# Designing a nanobody against a Halomonas EnvC family protein

The target is a murein hydrolase activator of the EnvC family from Halomonas.

Target sequence, possibly a single domain: GSSRPARQASLPDPGDLPASARRWPWPLDDYRIVRSFGADGRGTLQPMLLATDRGAQAKSVADGEVRFAESMRQLGQVVIVHHADNLQSVYALCERPLVANGDSVSRGTAVCEVGYSNDTERFDLLFDLRHGGKPIDPRRVLR

Starting nanobody, numbered sequentially along the chain: QVQLQESGGGLVQPGGSLRLSCAASGTNFEYAAMGWYRQAPGKERELVASIFLNTYTDYAESVEGRFTISRDNVKNTLYLQMNSLKPEDTAMYYCRDENSGSWGQGTQVTVSS

Modelled complex:
Amino acid sequence: GSSRPARQASLPDPGDLPASARRWPWPLDDYRIVRSFGADGRGTLQPMLLATDRGAQAKSVADGEVRFAESMRQLGQVVIVHHADNLQSVYALCERPLVANGDSVSRGTAVCEVGYSNDTERFDLLFDLRHGGKPIDPRRVLR
Amino acid sequence: QVQLQESGGGLVQPGGSLRLSCAASGTNFEYAAMGWYRQAPGKERELVASIFLNTYTDYAESVEGRFTISRDNVKNTLYLQMNSLKPEDTAMYYCRDENSGSWGQGTQVTVSS
Repeated sequence: GSSRPARQASLPDPGDLPASARRWPWPLDDYRIVRSFGADGRGTLQPMLLATDRGAQAKSVADGEVRFAESMRQLGQVVIVHHADNLQSVYALCERPLVANGDSVSRGTAVCEVGYSNDTERFDLLFDLRHGGKPIDPRRVLR
Repeated sequence: QVQLQESGGGLVQPGGSLRLSCAASGTNFEYAAMGWYRQAPGKERELVASIFLNTYTDYAESVEGRFTISRDNVKNTLYLQMNSLKPEDTAMYYCRDENSGSWGQGTQVTVSS
């Protein structure tokens, strides 16, 4: 655990991540970051958005177990993979899951097909990475 | 089987506050998508607020800024903090596990002067 006081809306202490959480592949082969992880103008923490092409499949960033694969209001189809050391990855705005709750996956296993968003007129993947259930900046982990 | 039990309803004056609770069992609460719904007499049941993981929340426009949904994964309990209550908030409030589609029995909220 951290010996520092809790920080309001700031980035986590770099020493808080487990060793397994480094140099993970990006969840898409081809992407453009259209929104970085961070607080918006109202202080609300926003997950990363990755624009991609029709038909793109998001891939698990590490070995794990699927713990959620269902639709969620305003998030489309959502897949959550539980990894080692209490790390979790969230893949949302999907058109459809390619895995089911309870499945084991390896790094690189396709977990969902990215959906089309009428609001942005793009194929955007919402990607959220968590440690102990708390969001972290994926750029600390992804290579 | 999912079981949900609401509590915390009651009679309150306009401008007042209430906190609703929903105790859940028989669900994987950590990854459960949970919601609060309400039904006023003669109206259809409507979504009030939903929460997924601690950070993905959604609110009906009529309650945004006044109500706050939250959850305690240790106690497997969903909450709805209702502030600045108005007579139009009068309804039976229901907890729902969105994954299973299960409903609680409801708790009555009445806002009256």

All structures and binding effects here are computed predictions, not experimental measurements.

## 1. Ala32Ser + Ala33Glu + Glu98Asp

Ala32Ser + Ala33Glu + Glu98Asp is predicted to be advantageous, so this design becomes the parent, the best so far and the basis for further changes. Binder Ala33 touches only target Met72, whereas Glu33 also lies against target Arg73 and hydrogen-bonds to its backbone. Binder position 98 gains a salt bridge to Arg73, and position 32 still has no stable contact.

Arg73 also gains a hydrogen bond from binder Tyr37 but loses its salt bridge to binder Asp58. Surrounding this positive side chain with acidic and polar partners probably helps, though no single change can take the credit.

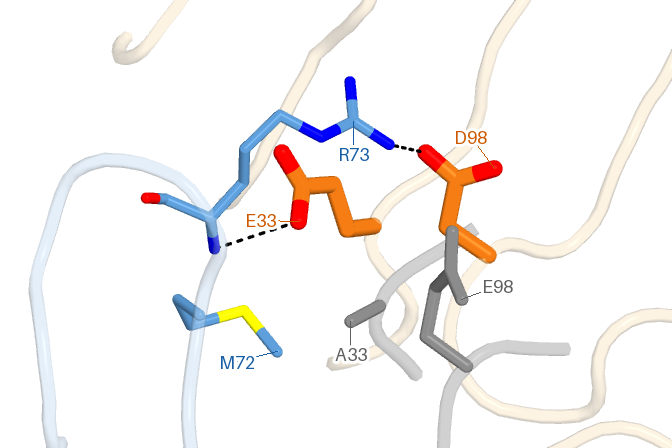
Ala33Glu + Glu98Asp beside target Met72 and Arg73, with old side chains gray, new ones orange and target residues blue. Only one of the repeated predictions is pictured each time, with dashes for its possible hydrogen bonds; the text counts only contacts that most of the models share.

## 2. Tyr31Trp

Tyr31Trp is predicted to be harmful, and the parent stays. Binder Tyr31 rests on target Phe68, Ile80 and His82 and hydrogen-bonds to His82. Tryptophan reaches target Gln88, Arg130 and Gly133 but gives up Phe68 and the hydrogen bond. The larger ring apparently fits less well despite its wider reach.

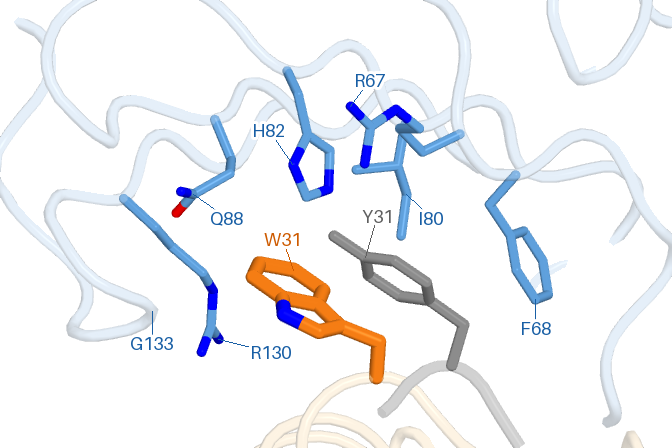
Tyr31Trp among target Phe68, Ile80, His82, Gln88 and Arg130.

## 3. Tyr31Arg + Asp58Glu + Tyr59Ile

Together, Tyr31Arg + Asp58Glu + Tyr59Ile are predicted to be severely damaging and are dropped. Binder Arg31 loses the tyrosine's contacts and sits near target Arg67, where like charges may repel. Binder Glu58 still touches target Gln74 but lacks the aspartate's hydrogen bond, and position 59 has no lasting contact in either form.

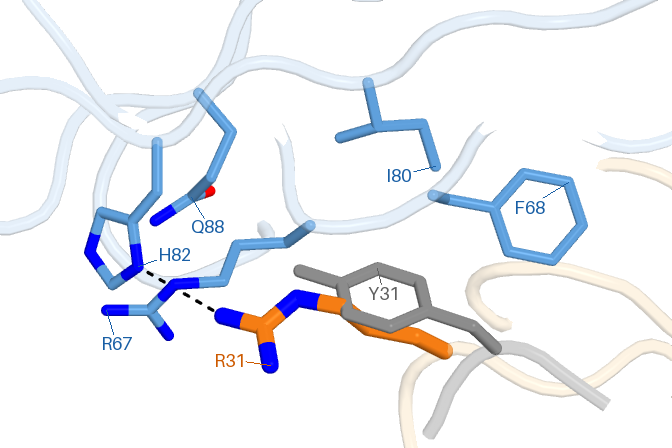
Tyr31Arg with target Arg67, Phe68, Ile80 and His82.

## 4. Leu53Gly + Thr55Tyr + Asp58Thr

Leu53Gly + Thr55Tyr + Asp58Thr is predicted to be very harmful and is not kept. In the parent, binder Leu53 covers target Ile80 and Arg130, its backbone and Thr55 both hydrogen-bond to Arg130, and Asp58 bonds to target Gln74. The variant cannot be placed reliably on the target, so lost hydrophobic surface and crowding by tyrosine are only possible causes.

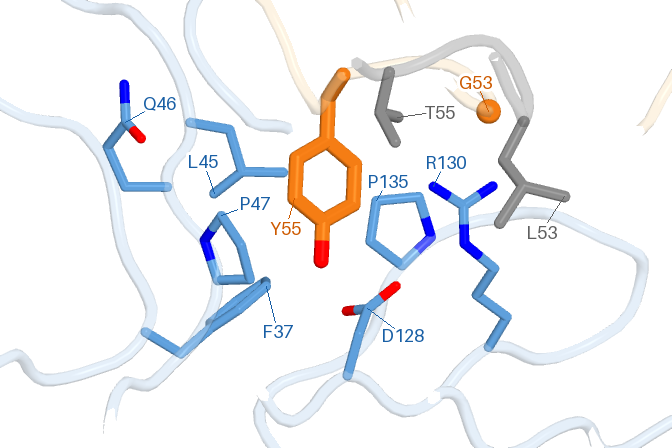
Leu53Gly + Thr55Tyr near target Pro47, Asp128, Arg130 and Pro135.

## 5. Tyr56Arg

The single change Tyr56Arg is predicted to be highly damaging, leaving the parent in place. Binder Tyr56 nestles against target Pro47, Leu75 and Leu126 and hydrogen-bonds to Asp128. With arginine, no dependable binding arrangement emerges. This largely nonpolar patch probably suits a ring better than a flexible, charged chain, even with an aspartate nearby.

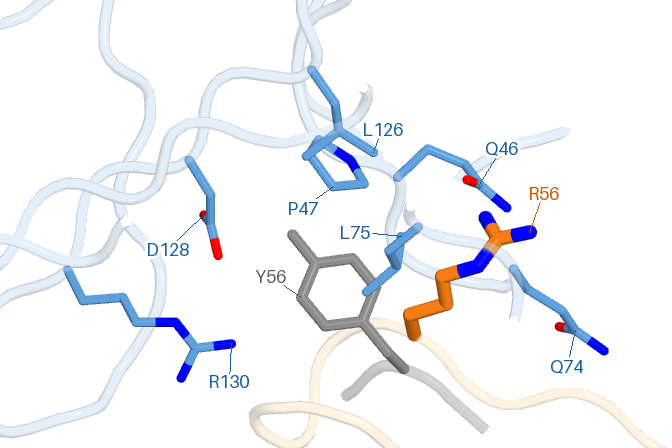
Tyr56Arg among target Pro47, Leu75, Leu126 and Asp128.

## 6. Asn28Ile

Asn28Ile is predicted to be helpful and joins the parent. Neither residue keeps contact with the target, but neighboring binder Phe29 now settles on target Phe68. Some contacts disappear, including binder Glu33's hydrogen bond to the target Arg73 backbone. The benefit may come indirectly through loop shape, but the contacts do not establish this.

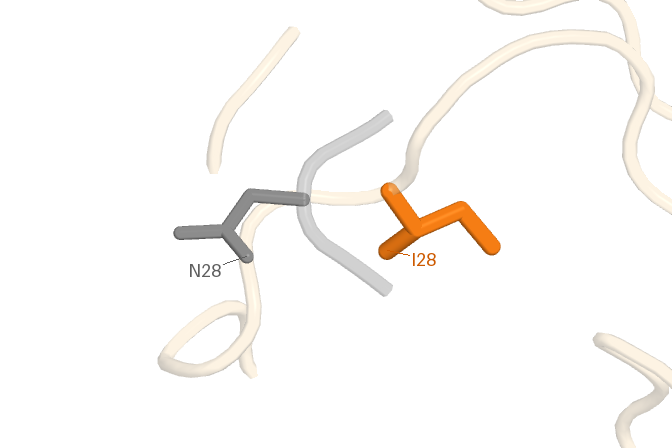
Asn28Ile, with the old binder overlaid on the new pose and no target residue near enough to draw.

## 7. Tyr31Gly + Glu33Gln

The pair Tyr31Gly + Glu33Gln is predicted to be damaging and is set aside. Binder Gly31 only grazes target Phe68, Met72 and Ile80, and the bond to His82 is gone. Neutral Gln33 hydrogen-bonds to the target Arg73 backbone but cannot keep the parent's salt bridge with that residue. The binder shifts, and its Phe52 leaves Phe68 and Met72. Either change could be responsible.

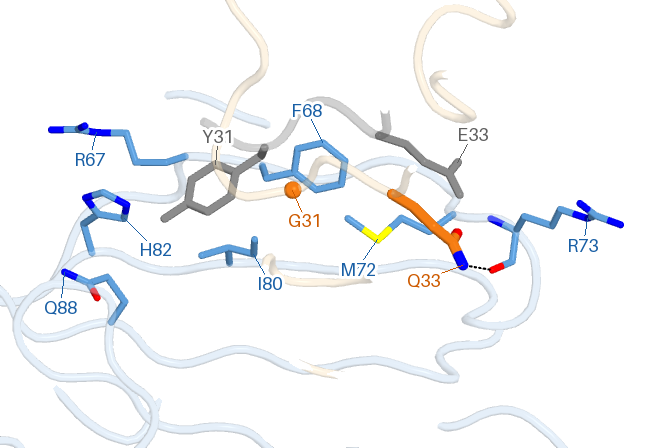
Tyr31Gly + Glu33Gln with target Phe68, Met72, Arg73, Ile80 and His82.

## 8. Tyr31Arg

On its own, Tyr31Arg is predicted to be very harmful, so the parent stands. Binder Arg31 replaces the tyrosine's packing and hydrogen bond with no stable contact, and binder Phe29 comes off target Phe68. This change could therefore explain much of the loss in design 3, even without repulsion from target Arg67.

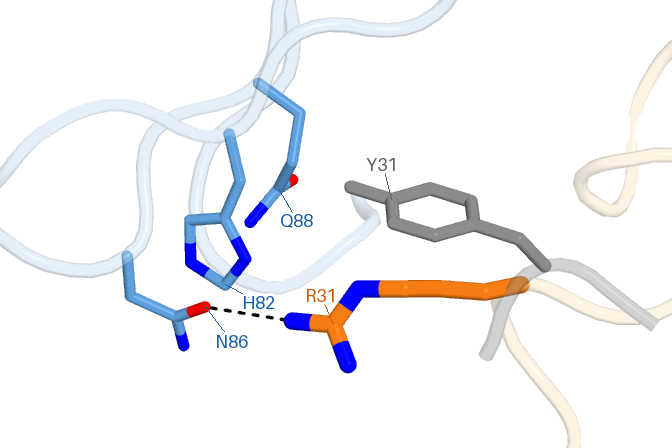
Tyr31Arg near target His82, Asn86 and Gln88, with the old binder overlaid on the new pose.

## 9. Thr55Gly + Tyr56Trp

Thr55Gly + Tyr56Trp is predicted to be severely damaging and is discarded. The modelled complex is too uncertain to show new contacts. Glycine removes the side chain of binder Thr55, a hydrogen-bond partner of target Arg130, while tryptophan may be too bulky for the site at target Pro47, Leu75 and Leu126.

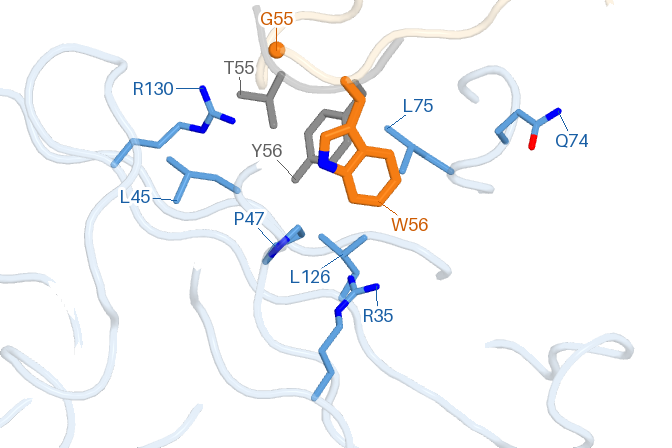
Thr55Gly + Tyr56Trp overlaid on the parent's pose, near target Pro47, Leu75, Leu126 and Arg130.

## 10. Leu53Phe + Thr55Tyr

Leu53Phe + Thr55Tyr is predicted to be strongly harmful, and the parent is retained. Binder Leu53 and Thr55 both engage target Arg130, with the leucine also against Ile80 and Val90. Their aromatic replacements yield no trustworthy placement, perhaps for lack of room. Design 4 shares Thr55Tyr, but neither design isolates it.

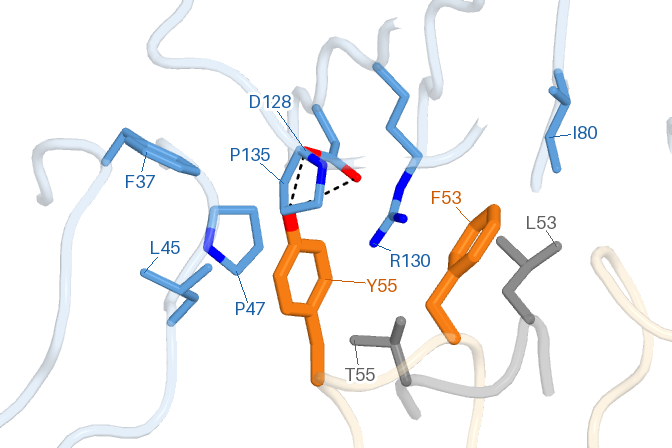
Leu53Phe + Thr55Tyr near target Ile80, Asp128, Arg130 and Pro135.

## 11. Ile28Asn + Asn54Asp

The combination Ile28Asn + Asn54Asp is predicted to be harmful and is not carried forward. Binder position 54, previously without a steady partner, gains a salt bridge to target Arg130. However, binder Phe29, Leu47 and Asp58 lose their packing against target Phe68, Arg73 and Gln74, respectively. Position 28 still makes no contact, but undoing design 6 may cost more than the new bridge offers.

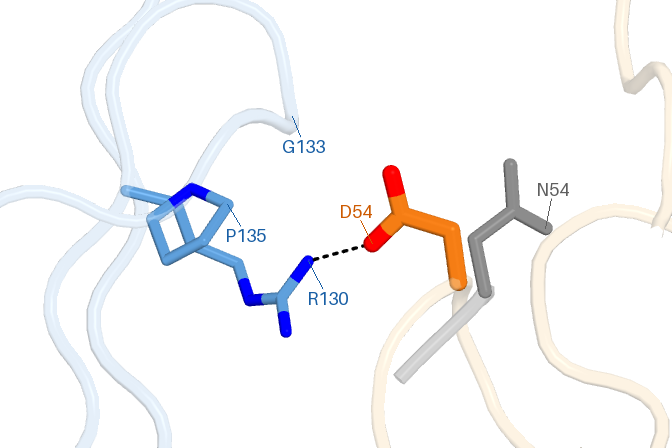
Asn54Asp beside target Arg130, Gly133 and Pro135.

## 12. Tyr31Val + Glu33Ile + Phe52Ile

Tyr31Val + Glu33Ile + Phe52Ile is predicted to be highly damaging and is dropped. The binder moves, leaving its Val31 touching only target Gln88. Binder Ile33 meets target Phe68 instead of pairing with Arg73, and Ile52 keeps Met72 but exchanges Phe68 and Leu75 for Ile80. Branched hydrophobic residues seem unable to stand in for this set of rings and charge.

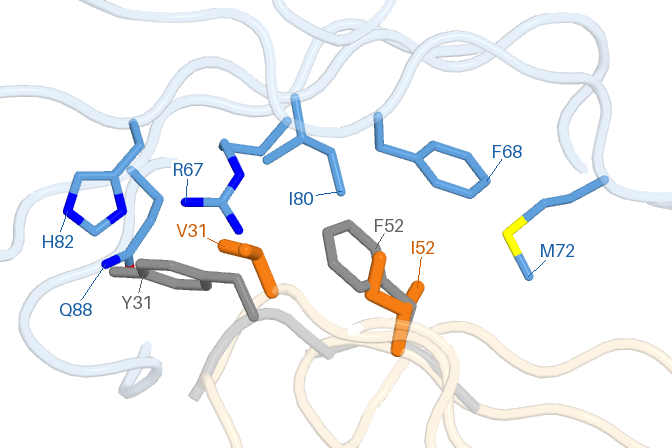
Tyr31Val + Phe52Ile near target Phe68, Met72, Ile80 and Gln88, with the old binder overlaid on the new pose.

## 13. Tyr31Phe

Tyr31Phe is predicted to be damaging, so tyrosine stays. Binder Phe31 keeps target Phe68 and Ile80 and adds Arg67, but neither touches nor bonds to His82. Because only a hydroxyl is removed, this is the clearest sign that the His82 hydrogen bond matters.

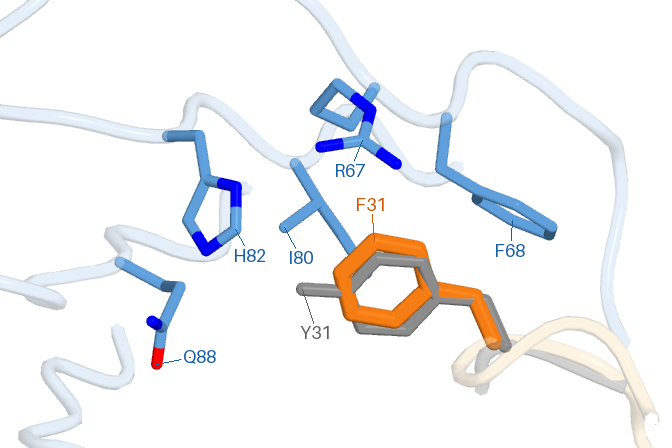
Tyr31Phe with target Arg67, Phe68, Ile80 and His82.

## 14. Tyr56Phe + Asp58Phe

Tyr56Phe + Asp58Phe is predicted to be tolerated, with no clear gain, and the parent remains. Binder Phe56 preserves the packing against target Pro47, Leu75 and Leu126 but loses the bond to Asp128. Binder Phe58 lies against target Arg73 as well as Gln74, which aspartate already touches. Either the hydroxyl at 56 is dispensable, or a gain at 58 offsets its loss.

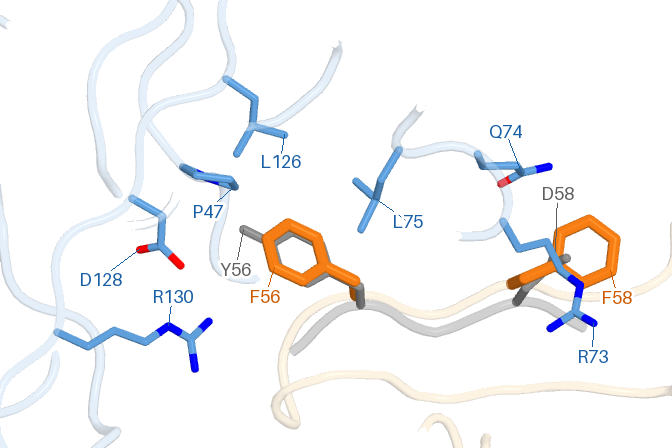
Tyr56Phe + Asp58Phe with target Pro47, Arg73, Gln74, Leu75, Leu126 and Asp128.

## 15. Phe29Tyr + Asp58Tyr

Phe29Tyr + Asp58Tyr is predicted to be advantageous and gives the new parent. Binder Tyr29 stays on target Phe68 and adds a hydrogen bond to the Arg67 backbone. Binder Tyr58 extends the aspartate's contact with target Gln74 to include Arg73, as phenylalanine does. Both gains are plausible contributors, but their shares cannot be separated.

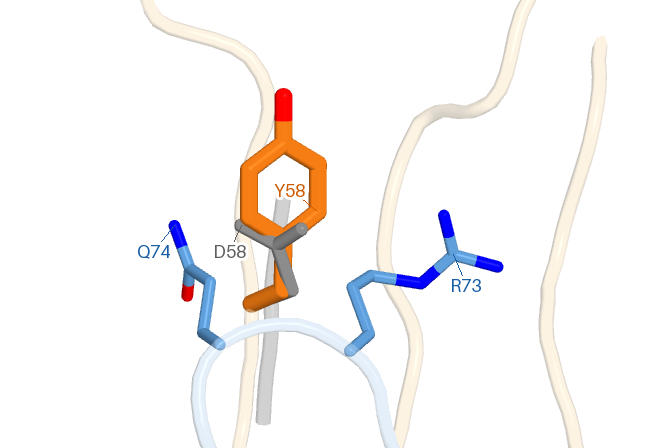
Asp58Tyr beside target Arg73 and Gln74.

## 16. Phe52Leu + Leu53Ile

Phe52Leu + Leu53Ile is predicted to be very harmful and is rejected. Binder Leu52 trades target Leu75 for Ile80, and Ile53 loses the backbone hydrogen bond to target Arg130. The binder repositions, pulling its Tyr29 and Tyr31 off target Phe68 and breaking its Glu33 salt bridge to target Arg73. Both positions remain hydrophobic, so side-chain shape probably matters here.

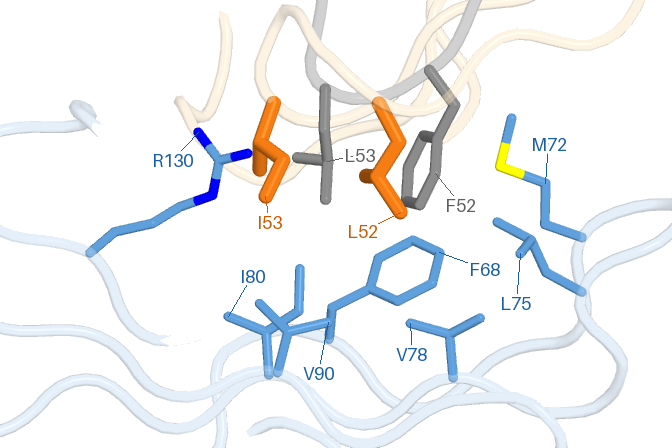
Phe52Leu + Leu53Ile among target Phe68, Met72, Leu75, Ile80 and Arg130.

## 17. Tyr31Trp

In the current parent, Tyr31Trp is predicted to be harmful, as in design 2, and is not adopted. Binder Trp31 touches target Arg67, Phe68, Ile80 and Gln88 but loses His82, and binder Tyr29 slips off Phe68. The missing His82 hydrogen bond is common to both tryptophan designs and is a likely cause.

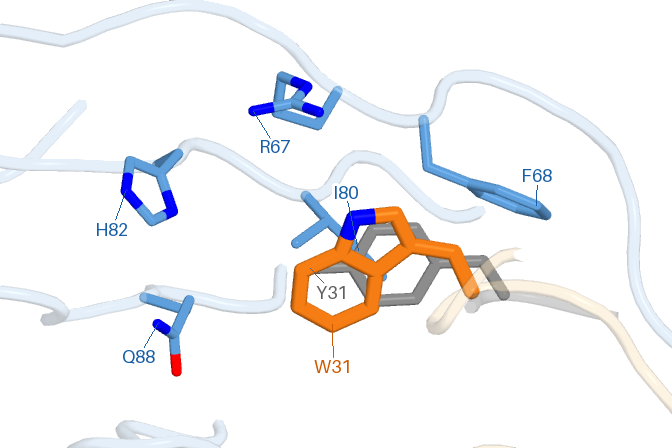
Tyr31Trp with target Arg67, Phe68, Ile80, His82 and Gln88.

## What the target wants from a binder

Design 15 is the best overall. Relative to the start it carries Asn28Ile + Phe29Tyr + Ala32Ser + Ala33Glu + Asp58Tyr + Glu98Asp, a combination predicted to be highly advantageous.

Final sequence: QVQLQESGGGLVQPGGSLRLSCAASGTIYEYSEMGWYRQAPGKERELVASIFLNTYTYYAESVEGRFTISRDNVKNTLYLQMNSLKPEDTAMYYCRDDNSGSWGQGTQVTVSS

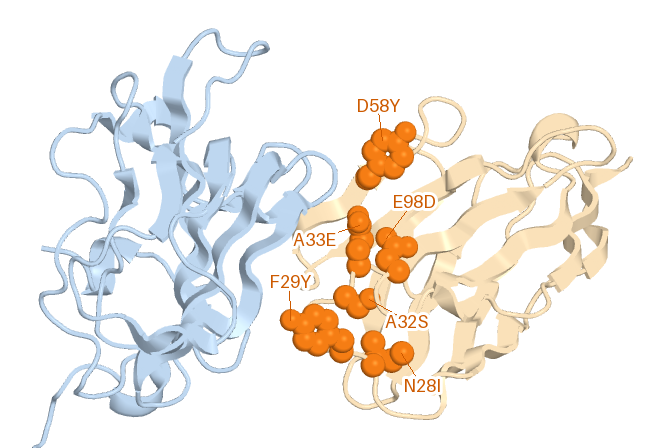
The final complex, with the target pale blue, the binder pale orange and side chains that differ from the start as orange spheres.

The predictions favor tyrosine at binder position 31, where it covers target Phe68 and Ile80 and hydrogen-bonds to His82. Nearby, they favor binder Ile28, apparently indirectly, and Tyr29 against target Phe68. Around target Arg73, the preferred design has acids at binder positions 33 and 98 and an aromatic ring at 58, although these, like Tyr29, are supported only by combined changes.

They also favor keeping binder Phe52 on target Phe68, Met72 and Leu75, binder Leu53 and Thr55 at target Arg130, and a tyrosine-sized ring at binder position 56 against target Pro47, Leu75 and Leu126. They argue against arginine at 31 or 56, enlarging Tyr31 or removing its hydroxyl, and reshaping positions 52, 53 and 55, even when the replacements look chemically similar.